# Mutations in an antibody Fv designed against an archaeal PUA domain

The starting design is a 225-residue antibody Fv modelled on the surface of its target, the PUA domain of *Thermoplasma acidophilum* tRNA-guanine(15) transglycosylase. All structures and binding effects here come from computation, not measurement.

Target: AMRVTVSKESAEYNAKGYSVFFKFILGSDENIIAKNDVLVVDEDDVLAAVGKAMVSGRELREYTEGIAVKVHEGRD

Starting design: VH: QITLKESGPTLVKPTQTLTLTCTFSGFSLSTSVFEVSWIRQPPGKALEWLASIHWRDWKYYNPSLKSRLTVTKDTSKNQVVLTMTNMDPVDTATYYCARQFYLPFVYWGQGTLVTVSS VL: DIQMTQSPSSLSTSVGDRVTITCRASQDIDKVLAWYQQKPGKAPKLLIYDATSLQSGVASRFSGSGSGTDFTFTISSLQPEDVATYFCQQLLSSPYTFGQGTKLEIK

The predicted pose of the binder on its target:
């Protein structure tokens, strides 16, 4: 499954169902396209949430403001 | 525990350049994901966001003040620095640094009042 | 730029009353809004983040609601220590603008 990686600190919030912002992304799979379902994981590949990517995998690494992944279910 | 402290001059003459330093304690800027912002508040008035600096060295500036502002970081000194040129009496305000965790500004410095007058 | 319009600008009410403060964003900000309390001479204190979530250590009488452009902050039963100025802030995109504030006083 395609992944978006965030810091462990951010992952704690995403696990509660909060969306991922571009500025907190550490990495992303290149093959993501807009509206794909993606896994939100921390630096250790531990699942925090699932959601919809708002842009492509390349754009997830390029944009610096706004919502990057609209989370629809957090792990908690 | 994380604390932030603003330091710099409290009195500046019109046209001079203001330099403010935010020093972190209890947390290392060199090993952490962070975004640090500068916010000001004229006496009795609303808060105004000025600038932010991201750990990847992305910098964001309030467009109305962009030509006058520079934000930098020195992670070895655990500091973020704001420079604001061509100070005017209307720039008199309390200046805060704040650290964003996730989204909002959870950690704030106590603020430093900067008065701009002849 | 996203403008944040906060109302009322001031409010005087009694201990125990329900307090409601509103913010309107000039464009859709989803739920990316925070509420702060500021007492004289002090830095702002975060109360609510992501429009509805209570910050750790904040009393349960404080709450927030809304999404999109219209947001509400509520104190369910006003206490004497709640005298302060309250600000909303959007954090979706820079400049990260604040509402102009609501000064809350006790009659």
């Amino acid at each position: 499954a395609m992944r978006v990686t965030v810091s462990k600190e951010s992952a704690e919030y995403n696990a509660k169902g909060y969306s991922v912002f571009f500025k907190f992304i550490l990495g992303s799979d290149e093959n993501i396209i807009a509206k794909n379902d993606v896994l939100v994981v921390d630096e250790d590949d531990v699942l925090a949430a699932v959601g919809k990517a708002m842009v492509s995998g390349r754009e997830l690494r390029e944009y610096t403001e706004g919502i990057a992944v609209k989370v629809h279910e957090g792990r908690d | 525990q994380i604390t932030l402290k603003e330091s710099g001059p409290t009195l500046v003459k019109p046209t001079q350049t203001l330099t403010l330093t935010c020093t972190f304690s209890g947390f290392s800027l060199s090993t952490s994901v962070f975004e640090v912002s500068w916010i000001r508040q004229p006496p009795g008035k609303a808060l105004e966001w000025l600038a932010s600096i991201h750990w990847r060295d992305w910098k964001y500036y309030n467009p109305s003040l962009k030509s006058r502002l520079t934000v930098t970081k020195d992670t070895s000194k655990n500091q973020v620095v704001l420079t604001m040129t061509n100070m005017d009496p209307v720039d008199t305000a309390t200046y805060y640094c704040a650290r964003q965790f996730y989204l909002p500004f959870v950690y704030w410095g106590q603020g430093t009042l900067v008065t701009v007058s002849s | 730029d996203i403008q944040m319009t906060q109302s009322p600008s001031s409010l005087s009410t009694s201990v125990g009353d329900r307090v409601t403060i509103t913010c309107r964003a000039s464009q859709d900000i989803d739920k990316v809004l925070a509420w702060y309390q500021q007492k004289p001479g002090k830095a702002p204190k975060l109360l609510i983040y992501d429009a509805t979530s209570l910050q750790s250590g904040v009393a349960s009488r404080f709450s927030g609601s809304g999404s999109g452009t219209d947001f509400t902050f509520t104190i369910s039963s006003l206490q004497p220590e709640d005298v302060a100025t309250y600000f909303c802030q959007q954090l979706l995109s820079s400049p990260y603008t604040f509402g102009q504030g609501t000064k809350l006083e006790i009659k």

Numbering is sequential along each chain, and binder residues are labelled heavy or light. Heavy Phe101, Tyr102 and Leu103 in CDR-H3 cover an aromatic patch formed by target Tyr13, Tyr18, Phe21 and Phe24. CDR-H2 follows target Lys23 to Leu26, while CDR-L3 meets the target loop carrying Glu65 and Ile67. Salt bridges join heavy Glu35, heavy Arg99 and light Asp30 to target Lys23, Glu9 and Lys70, respectively.

Each candidate is compared with the baseline, the best design so far.

## Heavy tryptophan 55 to phenylalanine

For heavy tryptophan 55 to phenylalanine, predicted binding is flat. The CDR-H2 tryptophan rests on target Leu26, whereas the smaller ring only grazes Lys23 and Leu26, suggesting that this packing contributes little. Tryptophan stays.

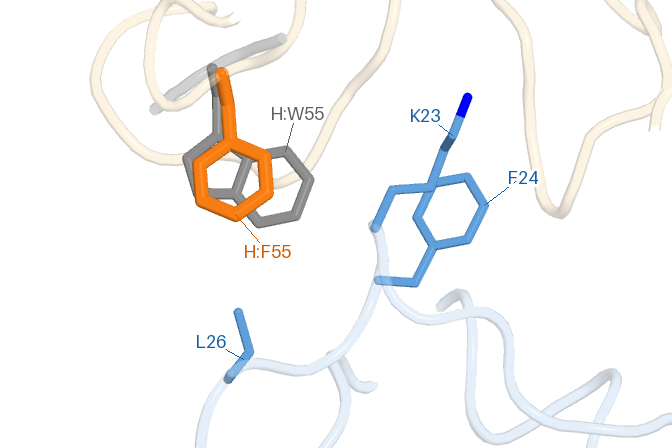
Heavy tryptophan 55 (gray) to phenylalanine (orange), with target Lys23, Phe24 and Leu26 (blue). Only one of the repeated predictions is pictured each time, with dashes for its possible hydrogen bonds; the description keeps to bonds found in a majority of the models.

## Light serine 53 to asparagine

Light serine 53 to asparagine is computed to be binding-neutral. A CDR-L2 hydrogen bond to target Tyr18 disappears, while heavy Tyr102 gains one to target Asn14, possibly compensating. The baseline stands.

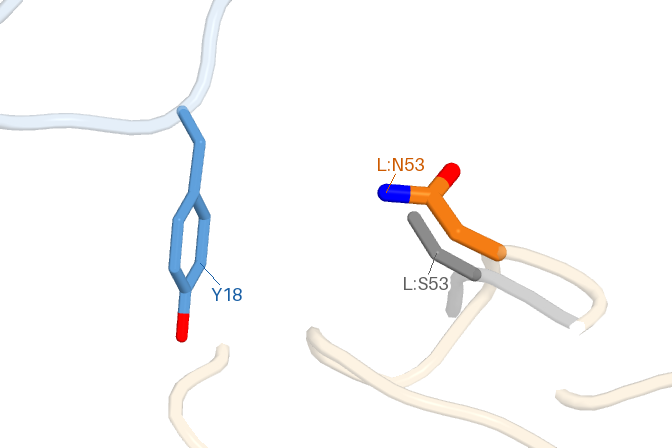
Light serine 53 to asparagine, with target Tyr18.

## Light serine 94 to lysine

Compared with the baseline, light serine 94 to lysine produces looser predicted binding. This CDR-L3 serine hydrogen-bonds to target Glu65 through both backbone and hydroxyl. Lysine offers a complementary charge but cannot be placed reliably, so the cause is uncertain. Serine stays.

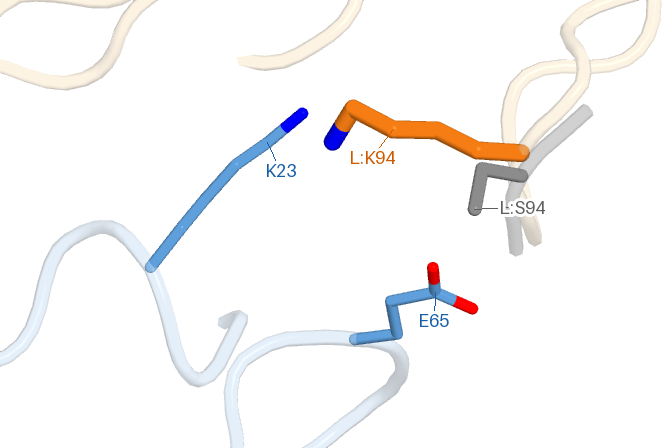
Light serine 94 to lysine, with target Lys23 and Glu65.

## Heavy arginine 56 to asparagine

Relative to the baseline, heavy arginine 56 to asparagine is expected to make an equivalent binder. Its CDR-H2 hydrogen bonds to the backbone of target Ile25 and Leu26 vanish, as does the bond from heavy Tyr60 to target Thr64. The contacts do not explain this tolerance, and arginine stays.

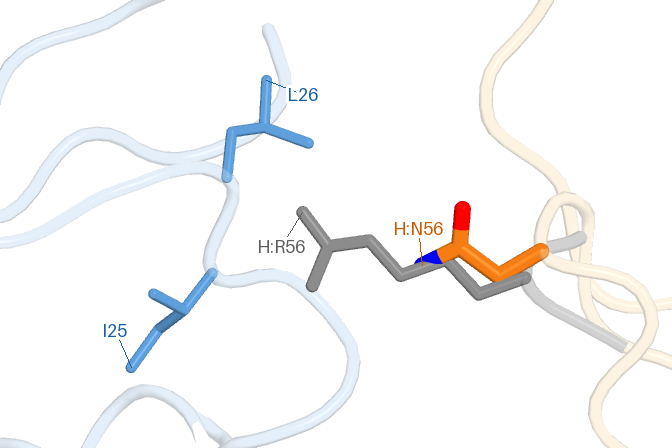
Heavy arginine 56 to asparagine, with target Ile25 and Leu26.

## Light tyrosine 49 to phenylalanine

For light tyrosine 49 to phenylalanine, predicted binding is up. Either ring at this framework position lies against target Tyr13 and Tyr18, so the hydroxyl appears unnecessary, and removing it may make the ring easier to bury. Light Tyr96 also gains a hydrogen bond to target Glu65. This candidate becomes the baseline.

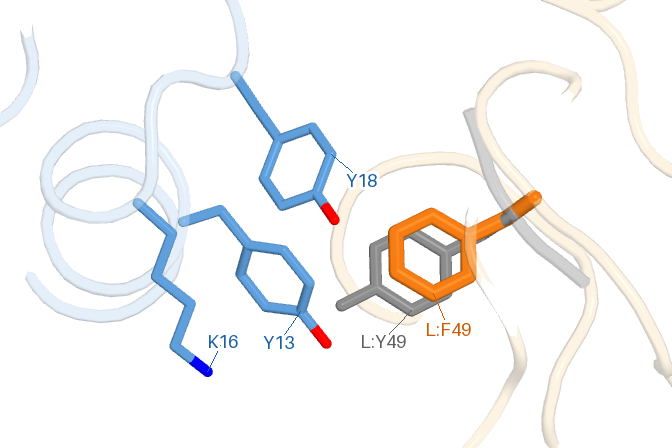
Light tyrosine 49 to phenylalanine, with target Tyr13, Lys16 and Tyr18.

## Light serine 94 to isoleucine

Light serine 94 to isoleucine is a predicted loss for binding. The backbone bond to target Glu65 survives, but nonpolar contact replaces the hydroxyl's bond, probably a poor trade beside a carboxylate. Light Tyr96 also loses its bond to that glutamate. The mutation is dropped.

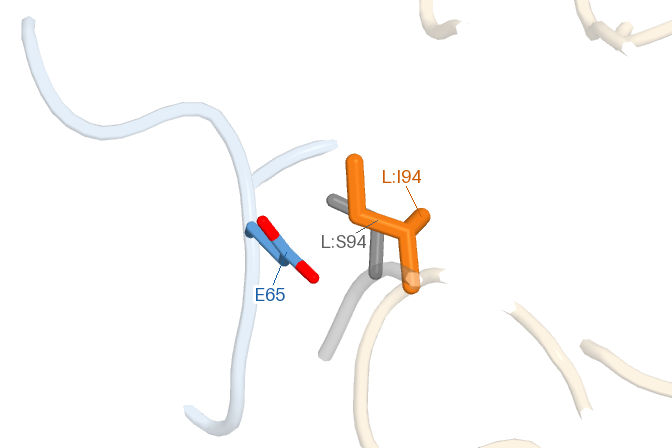
Light serine 94 to isoleucine, with target Glu65.

## Heavy tryptophan 58 to arginine

Against the baseline, heavy tryptophan 58 to arginine produces looser modelled binding. The CDR-H2 indole spans target Lys23 and Thr64. Arginine keeps only the threonine contact, and its positive charge may be unwelcome near the lysine. Tryptophan stays.

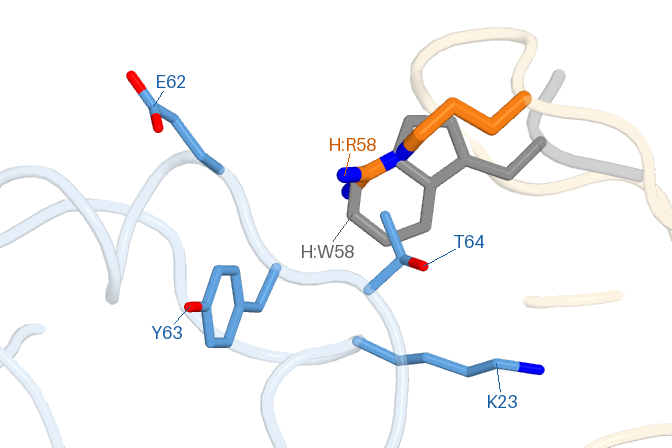
Heavy tryptophan 58 to arginine, with target Lys23, Glu62, Tyr63 and Thr64.

## Light valine 32 to serine

Light valine 32 to serine is predicted to make a much poorer binder than the baseline. Both CDR-L1 residues touch target Phe21, but a small polar group probably covers that ring less well. Heavy Trp58 also loses contact with target Lys23. Valine stays.

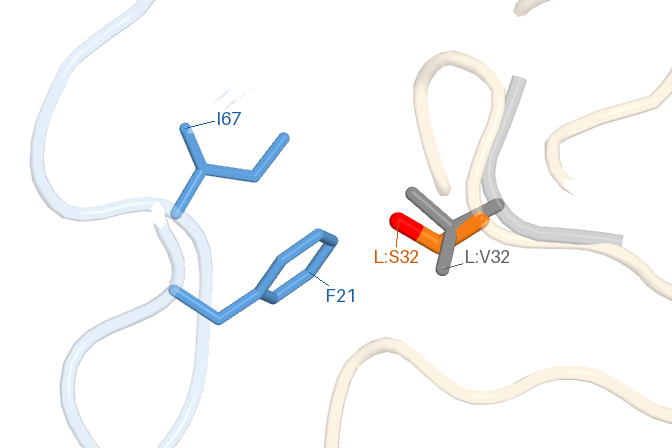
Light valine 32 to serine, with target Phe21 and Ile67.

## Heavy arginine 56 to asparagine, with light Phe49 present

For heavy arginine 56 to asparagine on the current baseline, predicted binding is sharply down. The bond to the target Ile25 backbone goes and heavy Tyr102 leaves target Phe24, although heavy Phe101 gains a backbone bond to target Ser10. The same mutation is neutral in the starting design, so its effect may depend on context, in a way the contacts do not settle. Arginine stays.

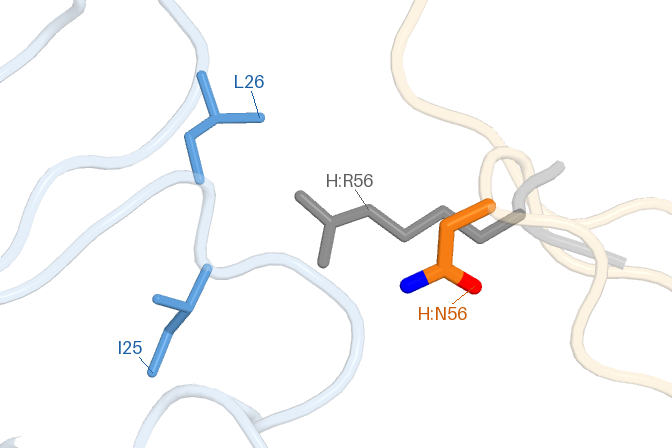
Heavy arginine 56 to asparagine, with target Ile25 and Leu26.

## Heavy tyrosine 102 to aspartate

Heavy tyrosine 102 to aspartate is a computed loss for binding. Tyrosine touches all four rings of the target's aromatic patch and hydrogen-bonds to its Ser19 backbone. Aspartate reaches only target Phe24 and is probably too short and charged for this surface. The baseline stands.

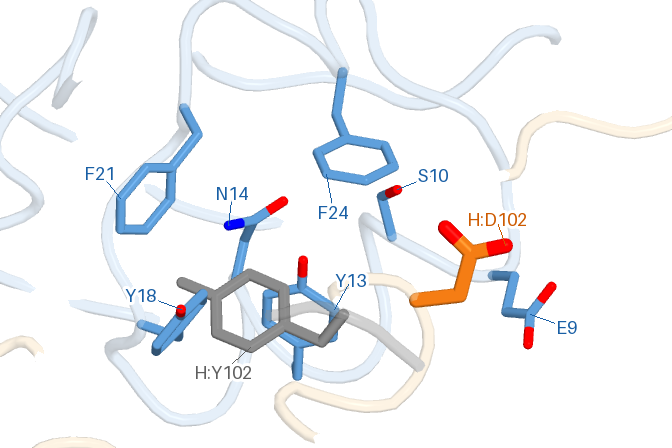
Heavy tyrosine 102 to aspartate, with target residues including Tyr13, Tyr18, Phe21 and Phe24.

## Heavy histidine 54 to aspartate

Compared with the baseline, heavy histidine 54 to aspartate produces equivalent predicted binding. The CDR-H2 histidine touches target Lys23 and bonds to its backbone, while aspartate makes no lasting contact. A new backbone hydrogen bond between light Leu92 and target Gly66 may offset this and other losses. Histidine stays.

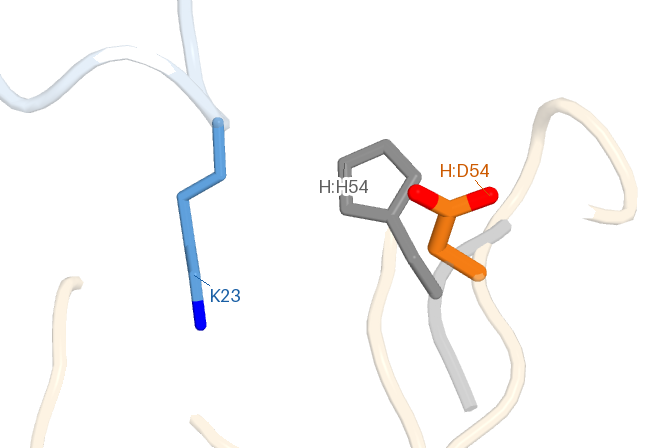
Heavy histidine 54 to aspartate, with target Lys23.

## Heavy tyrosine 102 to valine

Relative to the baseline, heavy tyrosine 102 to valine is expected to make a poorer binder. Valine touches target Ser10, Tyr13 and Tyr18, with a backbone bond to the last, but gives up Ser19, Phe21 and Phe24. Hydrophobicity without a ring's reach seems insufficient. Tyrosine stays.

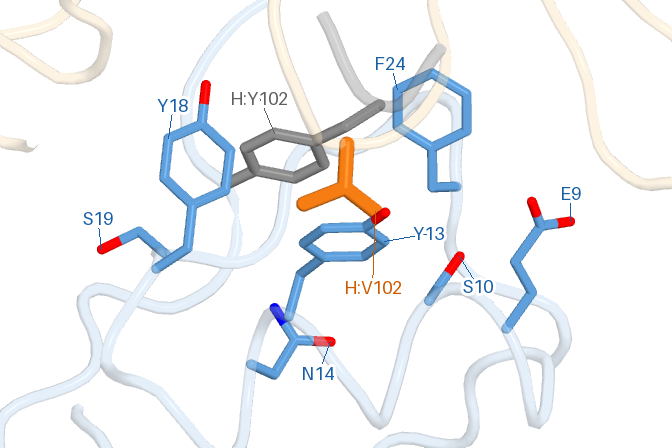
Heavy tyrosine 102 to valine, with target residues including Ser10, Tyr13, Tyr18 and Phe24.

## Light leucine 91 to glycine

For light leucine 91 to glycine, predicted binding is far down. Neither residue holds a target contact, yet heavy Tyr102 loses target Phe24 and light Tyr96 loses its bond to target Glu65. The CDR-L3 leucine may brace the binding loops, which flexible glycine would do poorly. Leucine stays.

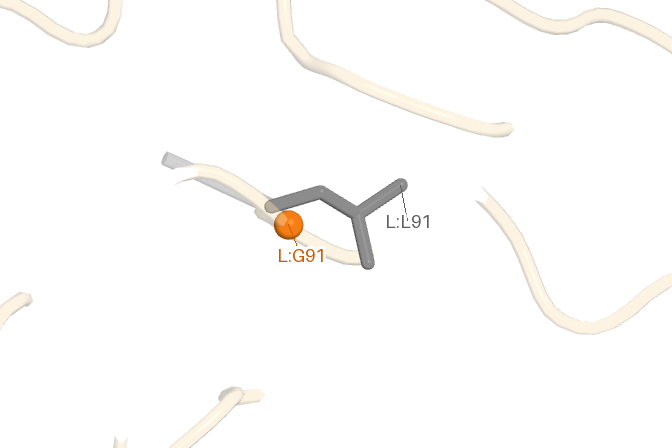
Light leucine 91 to glycine, with no target residue near enough to draw.

## Light leucine 92 to tryptophan

Light leucine 92 to tryptophan is a large predicted loss for binding. Leucine only brushes target Phe21 and Glu65 to Ile67. Tryptophan settles against target Ile67, but light Asp30 loses that contact and light Tyr96 its bond to target Glu65, possibly through crowding. The mutation is dropped.

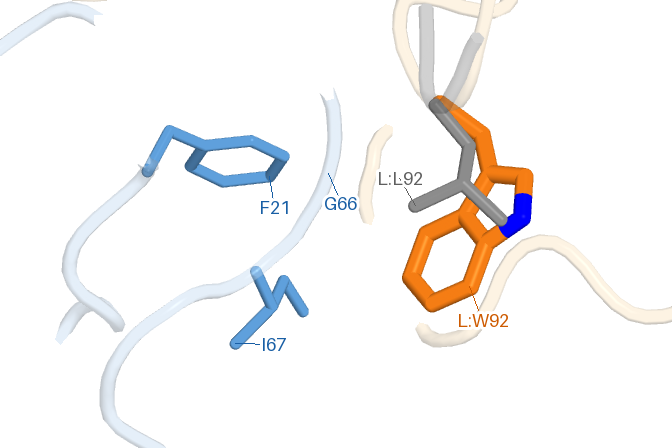
Light leucine 92 to tryptophan, with target Phe21, Gly66 and Ile67.

## Light serine 94 to asparagine

Against the baseline, light serine 94 to asparagine produces looser computed binding. The amide bonds to target Glu65, but the backbone bond is lost, along with some packing elsewhere on target Lys23, Phe24 and Ile67. Serine, whose compact hydroxyl apparently permits both bonds, stays.

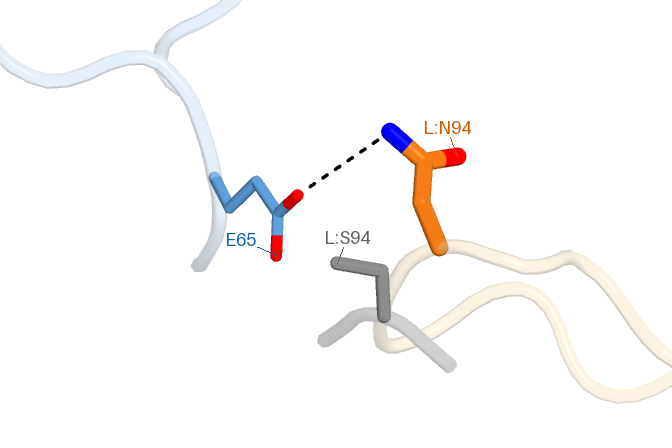
Light serine 94 to asparagine, with target Glu65.

## Heavy tyrosine 102 to phenylalanine

Heavy tyrosine 102 to phenylalanine is predicted to make a binder equivalent to the baseline. The ring keeps target Tyr13, Tyr18 and Phe21 but loses Phe24 and the Ser19 bond. Taken with aspartate and valine, this suggests that the ring matters more than the hydroxyl. Tyrosine stays.

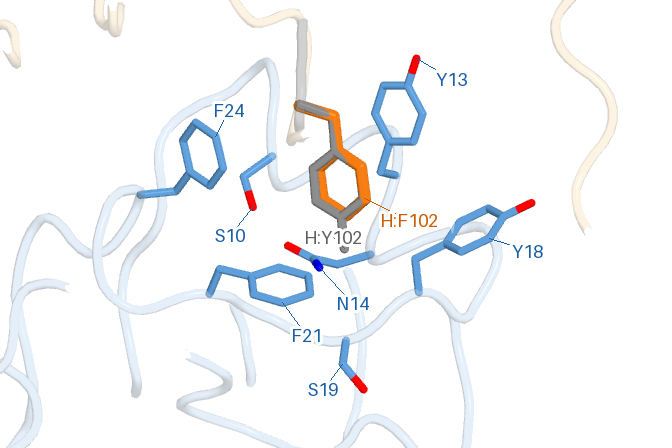
Heavy tyrosine 102 to phenylalanine, with target residues including Tyr13, Tyr18, Ser19 and Phe21.

## Light tyrosine 96 to glutamate

For light tyrosine 96 to glutamate, modelled binding is steeply down. This CDR-L3 position trades a hydrogen bond to target Glu65 for a salt bridge with target Lys23. Heavy Trp58 loses that lysine, and heavy Tyr102 loses target Tyr18 and Phe24. Lost packing and repulsion from target Glu65 may outweigh the new charge pair. The baseline stands.

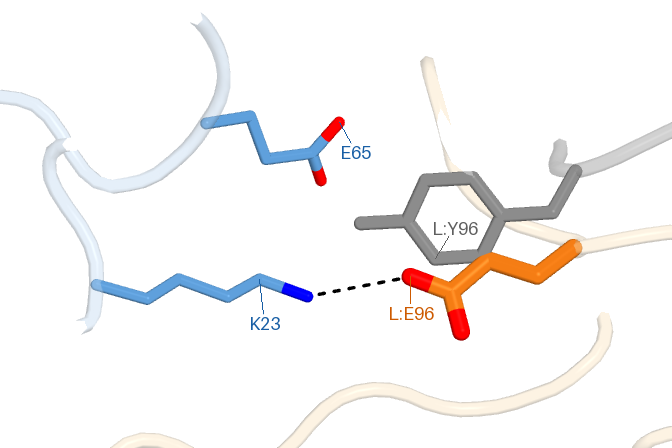
Light tyrosine 96 to glutamate, with target Lys23 and Glu65.

## Light serine 93 to tyrosine

Light serine 93 to tyrosine is a predicted gain for binding. Serine scarcely reaches target Glu65, whereas tyrosine lies across target Glu65 and Gly66, and light Leu92 also closes on that glycine. A broad ring plausibly suits the backbone that glycine leaves exposed. The mutation is kept.

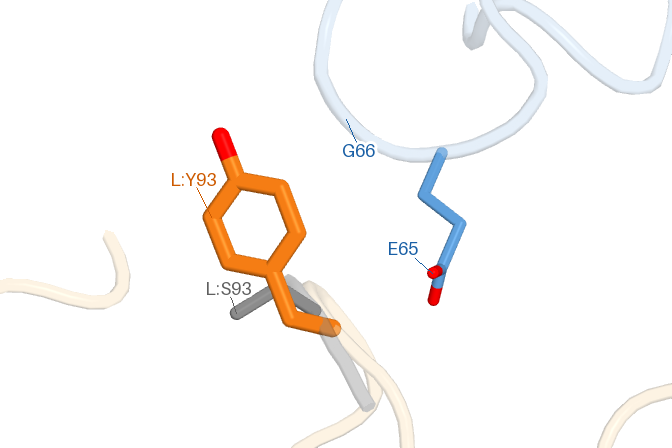
Light serine 93 to tyrosine, with target Glu65 and Gly66.

## Light tyrosine 49 to phenylalanine with light serine 93 to tyrosine

The best design carries these two mutations. It is predicted to bind far better than the starting design, and its interface is modelled with confidence.

Final design: VH: QITLKESGPTLVKPTQTLTLTCTFSGFSLSTSVFEVSWIRQPPGKALEWLASIHWRDWKYYNPSLKSRLTVTKDTSKNQVVLTMTNMDPVDTATYYCARQFYLPFVYWGQGTLVTVSS VL: DIQMTQSPSSLSTSVGDRVTITCRASQDIDKVLAWYQQKPGKAPKLLIFDATSLQSGVASRFSGSGSGTDFTFTISSLQPEDVATYFCQQLLYSPYTFGQGTKLEIK

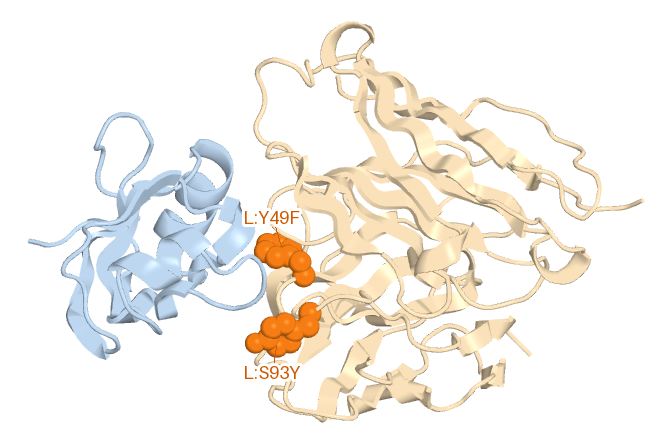
The final complex, with the target pale blue, the binder pale orange, and light Phe49 and Tyr93 as orange spheres.

## What this target wants from a binder

The predictions favor covering the target's aromatic patch with tyrosine or phenylalanine at heavy 102, phenylalanine at light 49 and nonpolar valine at light 32. Along the target's Glu65 loop, they favor tyrosine at light 93, a small hydrogen-bonding serine at light 94, and leucine at light 91 and 92. Around target Lys23, the rings of heavy Trp58 and light Tyr96 fare better than the charged replacements tried. The three original salt bridges persist, though no mutation tests them directly.

The predictions disfavor replacing interface rings with charged or small side chains, adding tryptophan's bulk at light 92, and removing the light 91 side chain even though it holds no target contact. Heavy 54, heavy 55 and light 53 each tolerate the substitution tried, while heavy Arg56 is best retained, since replacing it proves costly in one of two backgrounds.